# Substitutions in a minibinder against a DUF2922 domain-containing protein

The target was a DUF2922 domain-containing protein from Bacillaceae.

Target sequence: MAKTLELQFDTRDNKPFSITLSDPVEPVNPAAIAAAMEAIIAQNCFTTSGGDVTAKKGARIVERNENEIVIS

Starting binder sequence: DFENFDEILEEFLEEAEKLLKKKGDPELYKKQIKAFKALVDLFEIVTGKPPDEFSKEQIEEFKKLYKFILKKLE

The predicted pose of the binder on its target:
């Protein structure tokens, strides 16, 4: 079972930019995640195809589930 | 056979120092270091692990992102 945390940001030109991290610790701490995203924005350390990252947009956990069907 | 965080740190510092010598901008160099630390802190908060416990996949994700930090100098 694989989970990723997708951190979504707004950019100057409104093009999507996200940071994807594998195997996030659960339960997630929304306040800590938000603070870490704000620290990334404050450092102004990414220039994307849509320009600088300007604000938090959201965060989500993405999980892929597969169920094996026994056919014998 | 997977890379570890110490190797990433060494690579980052080497490249940042090369860019510092090329551009001569110590304030930008300091900003790069702070940005790298913010990225480490992000990964520690999200994974709940110290950097020496990051998985191979997490290390690769981190490498991808620190290259953005270095591109700010170009």
């Amino acid at each position: 079972m694989a989970k990723t945390l997708e951190l979504q940001f707004d950019t100057r030109d409104n093009k999507p930019f996200s940071i994807t991290l594998s195997d996030p610790v659960e339960p997630v701490n929304p306040a800590a995640i938000a603070a870490a995203m704000e620290a990334i924005i404050a450092q102004n350390c990414f220039t994307t195809s849509g320009g600088d990252v300007t604000a938090k947009k959201g965060a989500r956990i993405v999980e892929r589930n597969e169920n094996e069907i026994v056919i014998s | 056979d997977f890379e570890n965080f110490d190797e990433i740190l060494e690579e980052f510092l080497e490249e940042a120092e090369k860019l510092l010598k090329k551009k001569g901008d110590p304030e930008l160099y300091k900003k790069q270091i702070k940005a790298f630390k913010a990225l480490v802190d992000l990964f520690e908060i999200v994974t709940g692990k110290p950097p020496d416990e990051f998985s191979k996949e997490q290390i690769e994700e981190f490498k991808k992102l620190y290259k953005f930090i270095l591109k700010k100098l170009e």

None of these binders was made or assayed; all structures and binding effects are computed predictions.

## Binder helices 2 and 3

Candidate 1 changed A to I at position 38 and L to T at position 65, and predicted affinity rose. On helix 2, alanine had only grazed target I40 and Q43, whereas the longer isoleucine rested against A39 and Q43. On helix 3, threonine kept leucine's contacts with target I19 and F46. Fuller packing at 38 was a plausible cause, though neither substitution was isolated. Both entered the parent sequence.

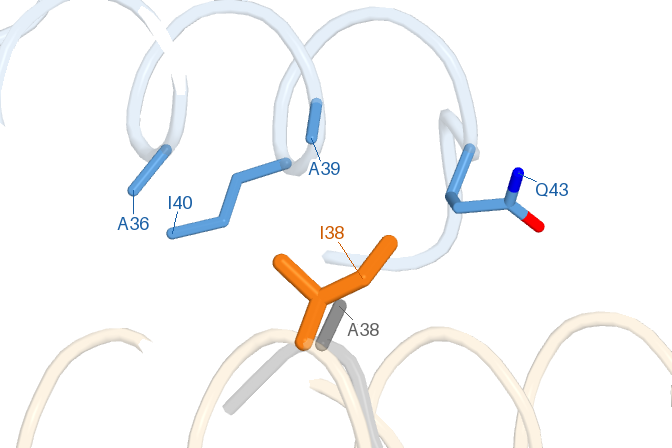
A to I at position 38 near target A39, I40 and Q43, with the old side chain gray, the new one orange and target residues blue. The close-ups each come from a single predicted structure, whose polar contacts are dashed; the text goes by what most predictions agree on, which may be fewer bonds.

Candidate 2, with I to T at position 38, F to E at 43 and I to L at 45, was expected to be a weaker binder than the parent sequence. Binder T38 traded nonpolar packing for a hydrogen bond to target Q43, and binder L45 still met target A32. Glutamate replaced an aromatic ring against target L21, where shielding a charge from water may have been costly.

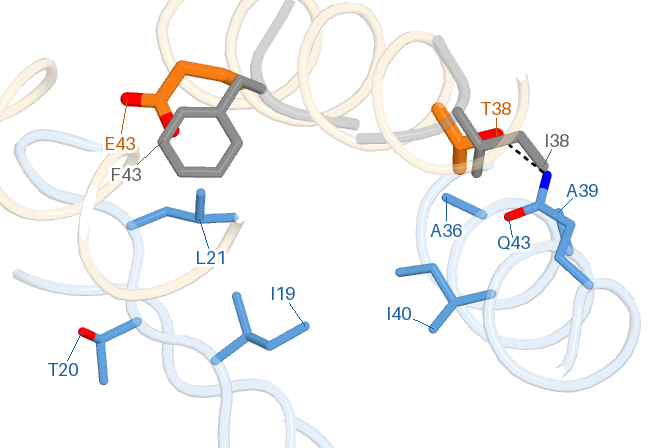
I to T at position 38 and F to E at 43, with target L21, A39 and Q43.

Candidate 3 carried Q to D at position 32 and G to A at 48. Predicted affinity fell. The new methyl in the binder's loop reached target V25, but aspartate lost glutamine's faint contact with target C45, and binder K72 lost its hydrogen bond to the target N44 backbone. These small shifts offered no clear explanation.

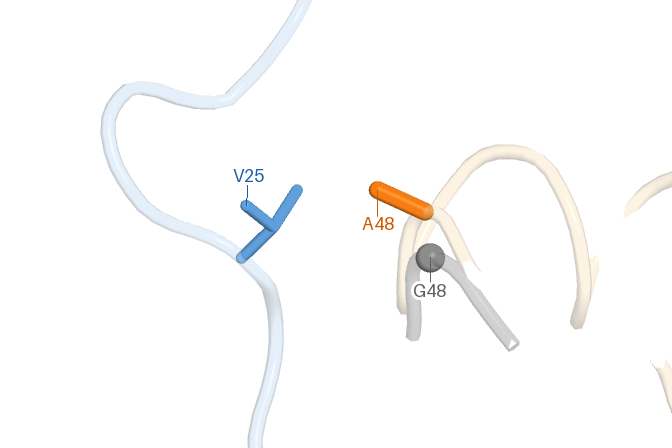
G to A at position 48 beside target V25.

With L to R at position 28 and T to W at 65, candidate 4 was expected to bind more weakly. Arginine found no stable partner. Tryptophan added contact with target F17 and a hydrogen bond to the T20 backbone, but binder F68 lost its hold on target T47 and T48. The bulky indole may have gained its contacts at its neighbor's expense.

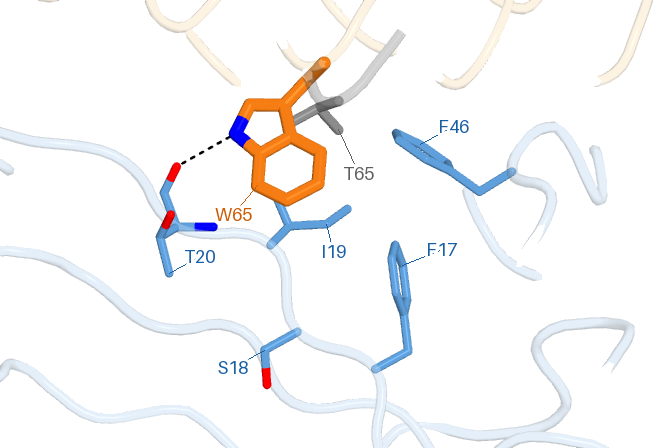
T to W at position 65 among target F17, I19, T20 and F46.

Candidate 5 combined V to A at position 46, F to I at 62 and K to R at 72, and was expected to be a stronger binder. Alanine gave up target L5 and P24 while keeping L21 and the backbone hydrogen bond with V25. Arginine preserved lysine's bond to the target N44 backbone and its salt bridge with D52. Binder position 62 had no stable contact before or after. Elsewhere, binder Q32 and L42 gained target C45 and I19, respectively, so the helix may have settled differently. This became the parent sequence.

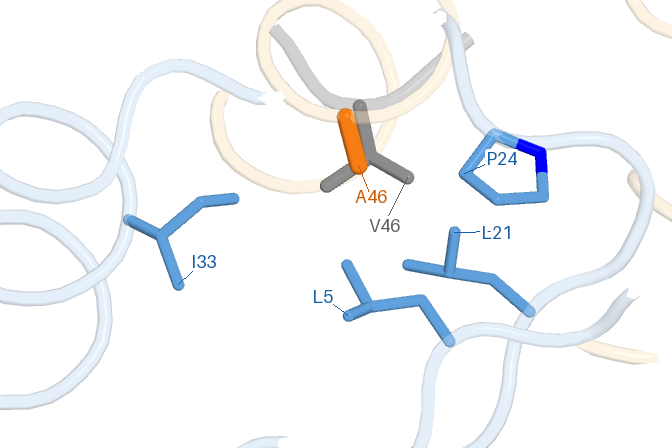
V to A at position 46 with target L5, L21, P24 and I33.

## The target surface around A36 and C45

In candidate 6, the substitutions were K to R at position 31, L to F at 42 and F to L at 68. Predicted affinity fell sharply. Arginine bonded to the backbone of target Q43 and N44, and the new phenylalanine reached target L5, L21 and I33. However, binder I38 lost target I40, binder I45 lost target A32, and leucine at 68 fell short of target T48. Crowding at 42 or the missing ring at 68 could have contributed.

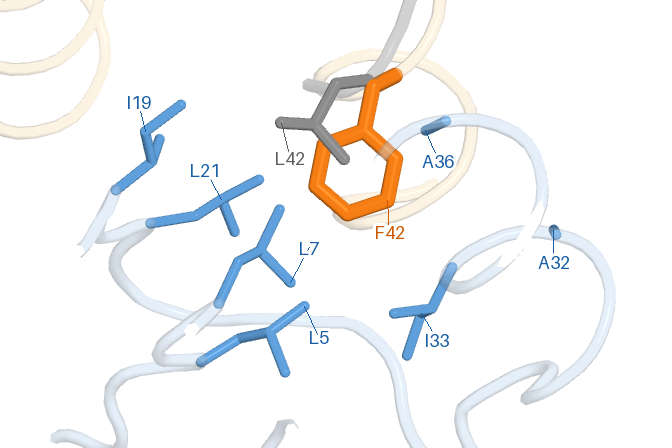
L to F at position 42 among target L5, L7, L21, I33 and A36.

Candidate 7 changed A to I at position 35 and I to L at 45, and was expected to be a much weaker binder. Both positions kept their partners, target C45 for the first and A32 and I33 for the second. Yet binder K31 lost a hydrogen bond to target Q43, and binder Q32 and F68 lost packing contacts. A branched side chain at 35 may have held the helix away.

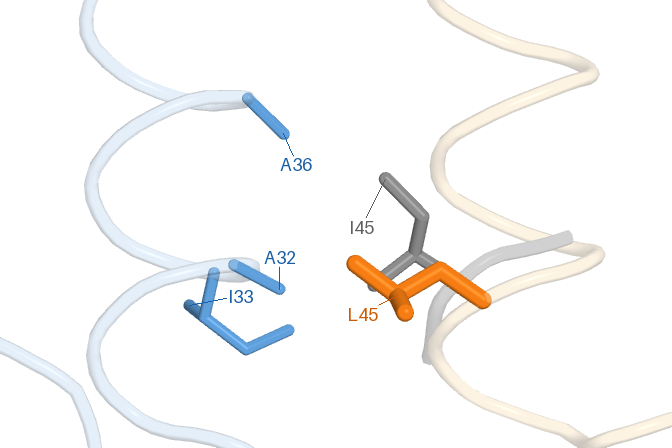
I to L at position 45 beside target A32, I33 and A36.

Candidate 8 introduced A to R at position 35, I to Y at 38 and T to G at 47, and predicted affinity dropped steeply. The complex could not be modelled reliably, leaving the new contacts unknown. Arginine and tyrosine may have been too large for the surface around target Q43 and C45, and glycine tends to loosen a helix.

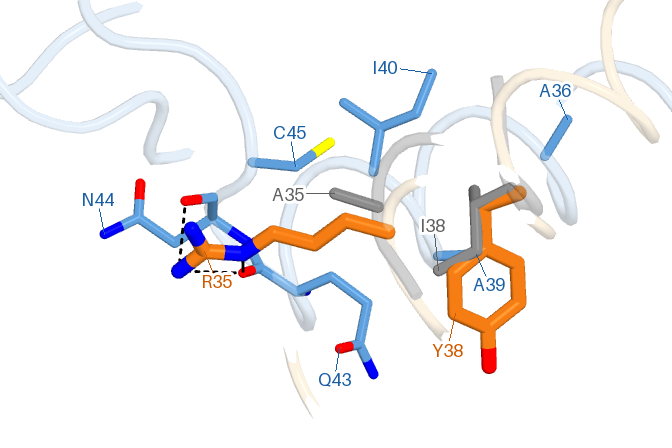
I to Y at position 38 and A to R at 35, with target A39, I40, Q43 and C45.

For candidate 9, A to S at position 35 and E to D at 61, predicted affinity rose. Serine, still small, stayed against target C45 and added a hydrogen bond to Q43. The shorter aspartate gave up some packing but kept hydrogen bonds to the side chain and backbone of target S22, while binder Q58 gained one to the target D23 backbone. The added polar contacts may explain the gain. Both substitutions joined the parent sequence.

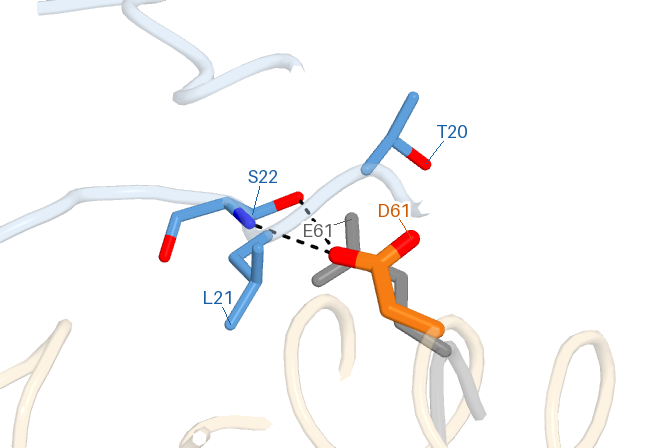
E to D at position 61 along target T20, L21 and S22.

## The target's N44 to D52 loop and neighboring strand

Candidate 10 paired F to L at position 68 with R to K at 72 and was expected to bind far more weakly. Leucine retained target F17, F46 and T47 but again missed T48. Lysine kept the salt bridge to target D52 without arginine's hydrogen bonds to the N44 and F46 backbone. Preserving hydrophobicity and charge was apparently not enough along this loop.

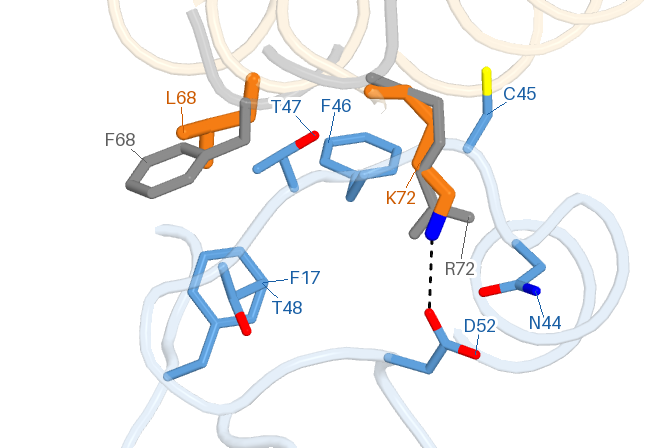
R to K at position 72 and F to L at 68, with target F17, N44, F46, T48 and D52.

Candidate 11 carried A to I at position 46, F to I at 68 and I to M at 69. Predicted affinity fell a long way. Binder I46 added target L5, P24 and I33, and methionine added target C45. Binder I68, however, retained only target F46, losing even the backbone hydrogen bond with T47. Extra nonpolar contact elsewhere did not seem to make up for the ring.

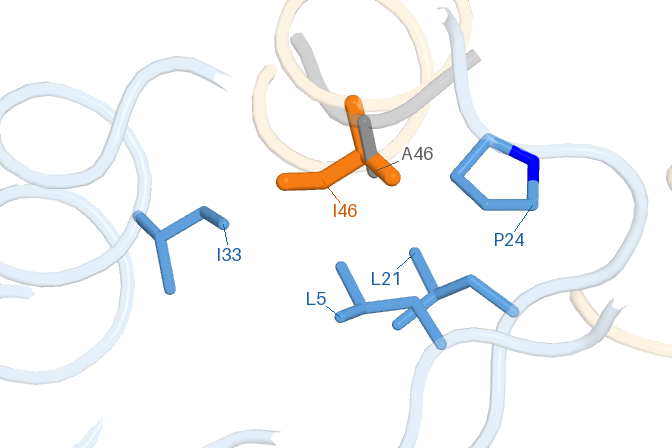
A to I at position 46 among target L5, L21, P24 and I33.

Candidate 12, with I to A at position 38, E to M at 57 and D to E at 61, was expected to be a weaker binder. Methionine removed a like charge near target D23 and touched S22, and glutamate kept the S22 hydrogen bonds. Alanine met target A39 and I40 instead of Q43, and binder K31 also lost its contacts with that glutamine. Those losses may have outweighed the relief of repulsion.

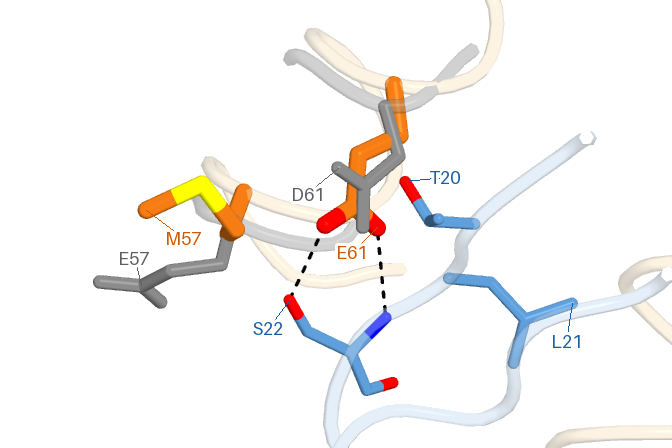
D to E at position 61 and E to M at 57 beside target T20, L21 and S22.

Changing K to E at position 64 and R to L at 72 in candidate 13 lowered predicted affinity. Neither new residue held a stable contact. Lysine had only skimmed target T20, but arginine had bonded to target N44, F46, T47 and D52, polar interactions that a leucine side chain cannot supply.

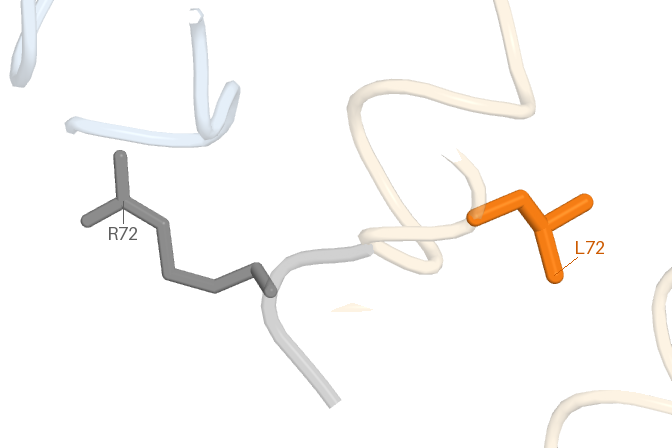
R to L at position 72, with the old binder overlaid on the new pose and no target residue near enough to draw.

Candidate 14 changed K to R at position 34 and R to Q at 72, and predicted affinity stayed about level. Glutamine also lost the target loop, while binder R34 formed a hydrogen bond with target Q43, which lysine had only brushed. Gains on helix 2 may have compensated, so arginine at 72 was not indispensable. The parent sequence was retained.

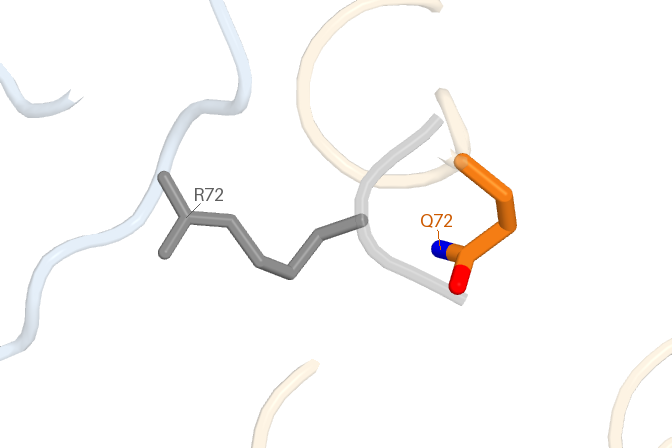
R to Q at position 72, with the old binder superposed on the new pose and no target residue within drawing range.

Candidate 15 combined D to M at position 61, T to D at 65 and F to L at 68, and was expected to be a much weaker binder. Methionine lay along target T20 to S22 without aspartate's hydrogen bonds. The new aspartate hardly engaged target I19 and F46, a nonpolar patch ill suited to a charge. Leucine once more lost target T48. Any of these could have contributed.

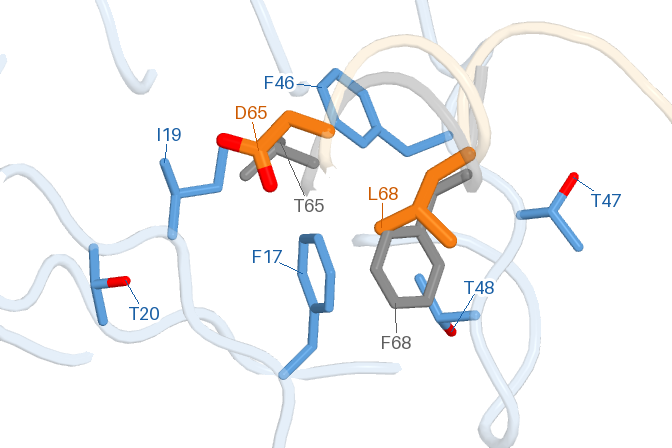
F to L at position 68 and T to D at 65, with target F17, I19, F46 and T48.

## Target L21 and the polar rim

Candidate 16, with L to T at position 42, F to Y at 43 and K to L at 64, was expected to bind about as well as the parent sequence and was not carried forward. Threonine kept target A36 but lost L7, I19 and L21. Tyrosine stayed on target L21 and added a hydrogen bond to the T20 backbone, possibly offsetting that loss. Binder L64 made no lasting contact.

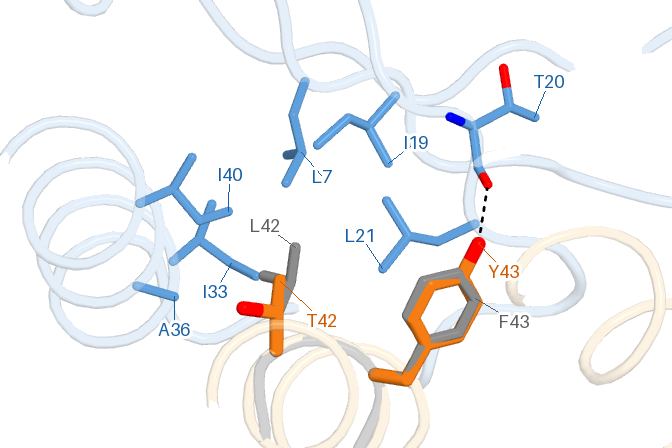
L to T at position 42 and F to Y at 43, with target L7, I19, T20, L21 and A36.

In candidate 17, E to H at position 57 came with Q to K at 58, and predicted affinity fell. Histidine removed the like charge near target D23, and lysine formed a salt bridge to it. But glutamine's hydrogen bonds to the target S22 and D23 backbone disappeared, as did some helix 2 packing. These may have mattered more than charge pairing.

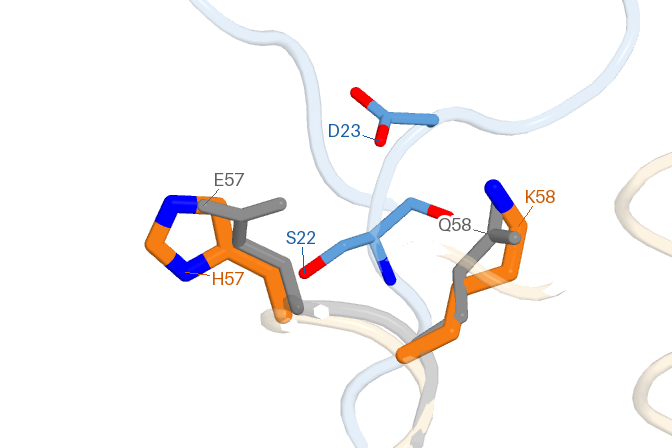
Q to K at position 58 and E to H at 57 near target S22 and D23.

Candidate 18 carried Q to M at position 32, F to L at 43 and R to K at 72. It was expected to be a far weaker binder. Methionine touched target C45 but could not replace glutamine's hydrogen bond to its backbone, while leucine still met target L21. Lysine kept target N44 and D52 but lost the bonds to F46 and T47. A thinner hydrogen-bond network along this loop was one possible cause.

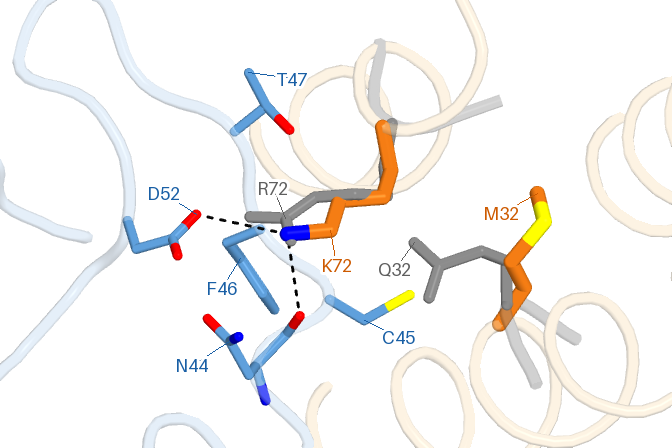
R to K at position 72 and Q to M at 32, with target N44, C45, F46, T47 and D52.

## The whole interface

Candidate 9 was the best overall, with a confidently modelled interface and a predicted affinity far above that of the starting binder. It carried the new residues S35, I38, A46, D61, I62, T65 and R72.

Final binder sequence: DFENFDEILEEFLEEAEKLLKKKGDPELYKKQIKSFKILVDLFEIATGKPPDEFSKEQIEDIKKTYKFILKRLE

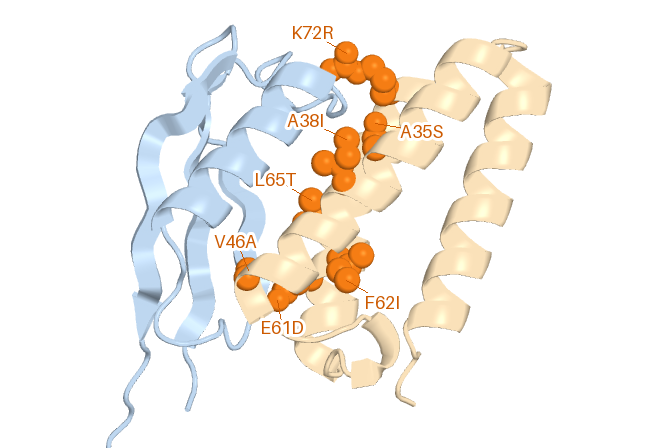
The final complex, with the target pale blue, the binder pale orange and side chains that differ from the start as orange spheres.

Because substitutions always came in groups, preferences at single positions remained inferences. On binder helix 2, the predictions favored small residues at 35 and 46, beside target C45 and L21, respectively, and isoleucine at 38 against target Q43. Binder L42, an aromatic ring at 43 and I45 covered the nonpolar surface around target L21, A32 and A36, although threonine at 42 was tolerated alongside tyrosine at 43.

On helix 3, they most consistently favored binder F68, which spanned target F17, F46 and T48; every candidate that replaced it was predicted to bind much more weakly. They also favored side chains that hydrogen-bond to the target backbone: binder Q58 and D61 at target S22, and binder R72, supported by Q32 from helix 2, at the target's N44 to D52 loop. The predictions argued against bulk at binder positions 35, 42, 46 and 65, acidic residues at 43 and 65, and trading backbone hydrogen bonds for nonpolar contact or a salt bridge.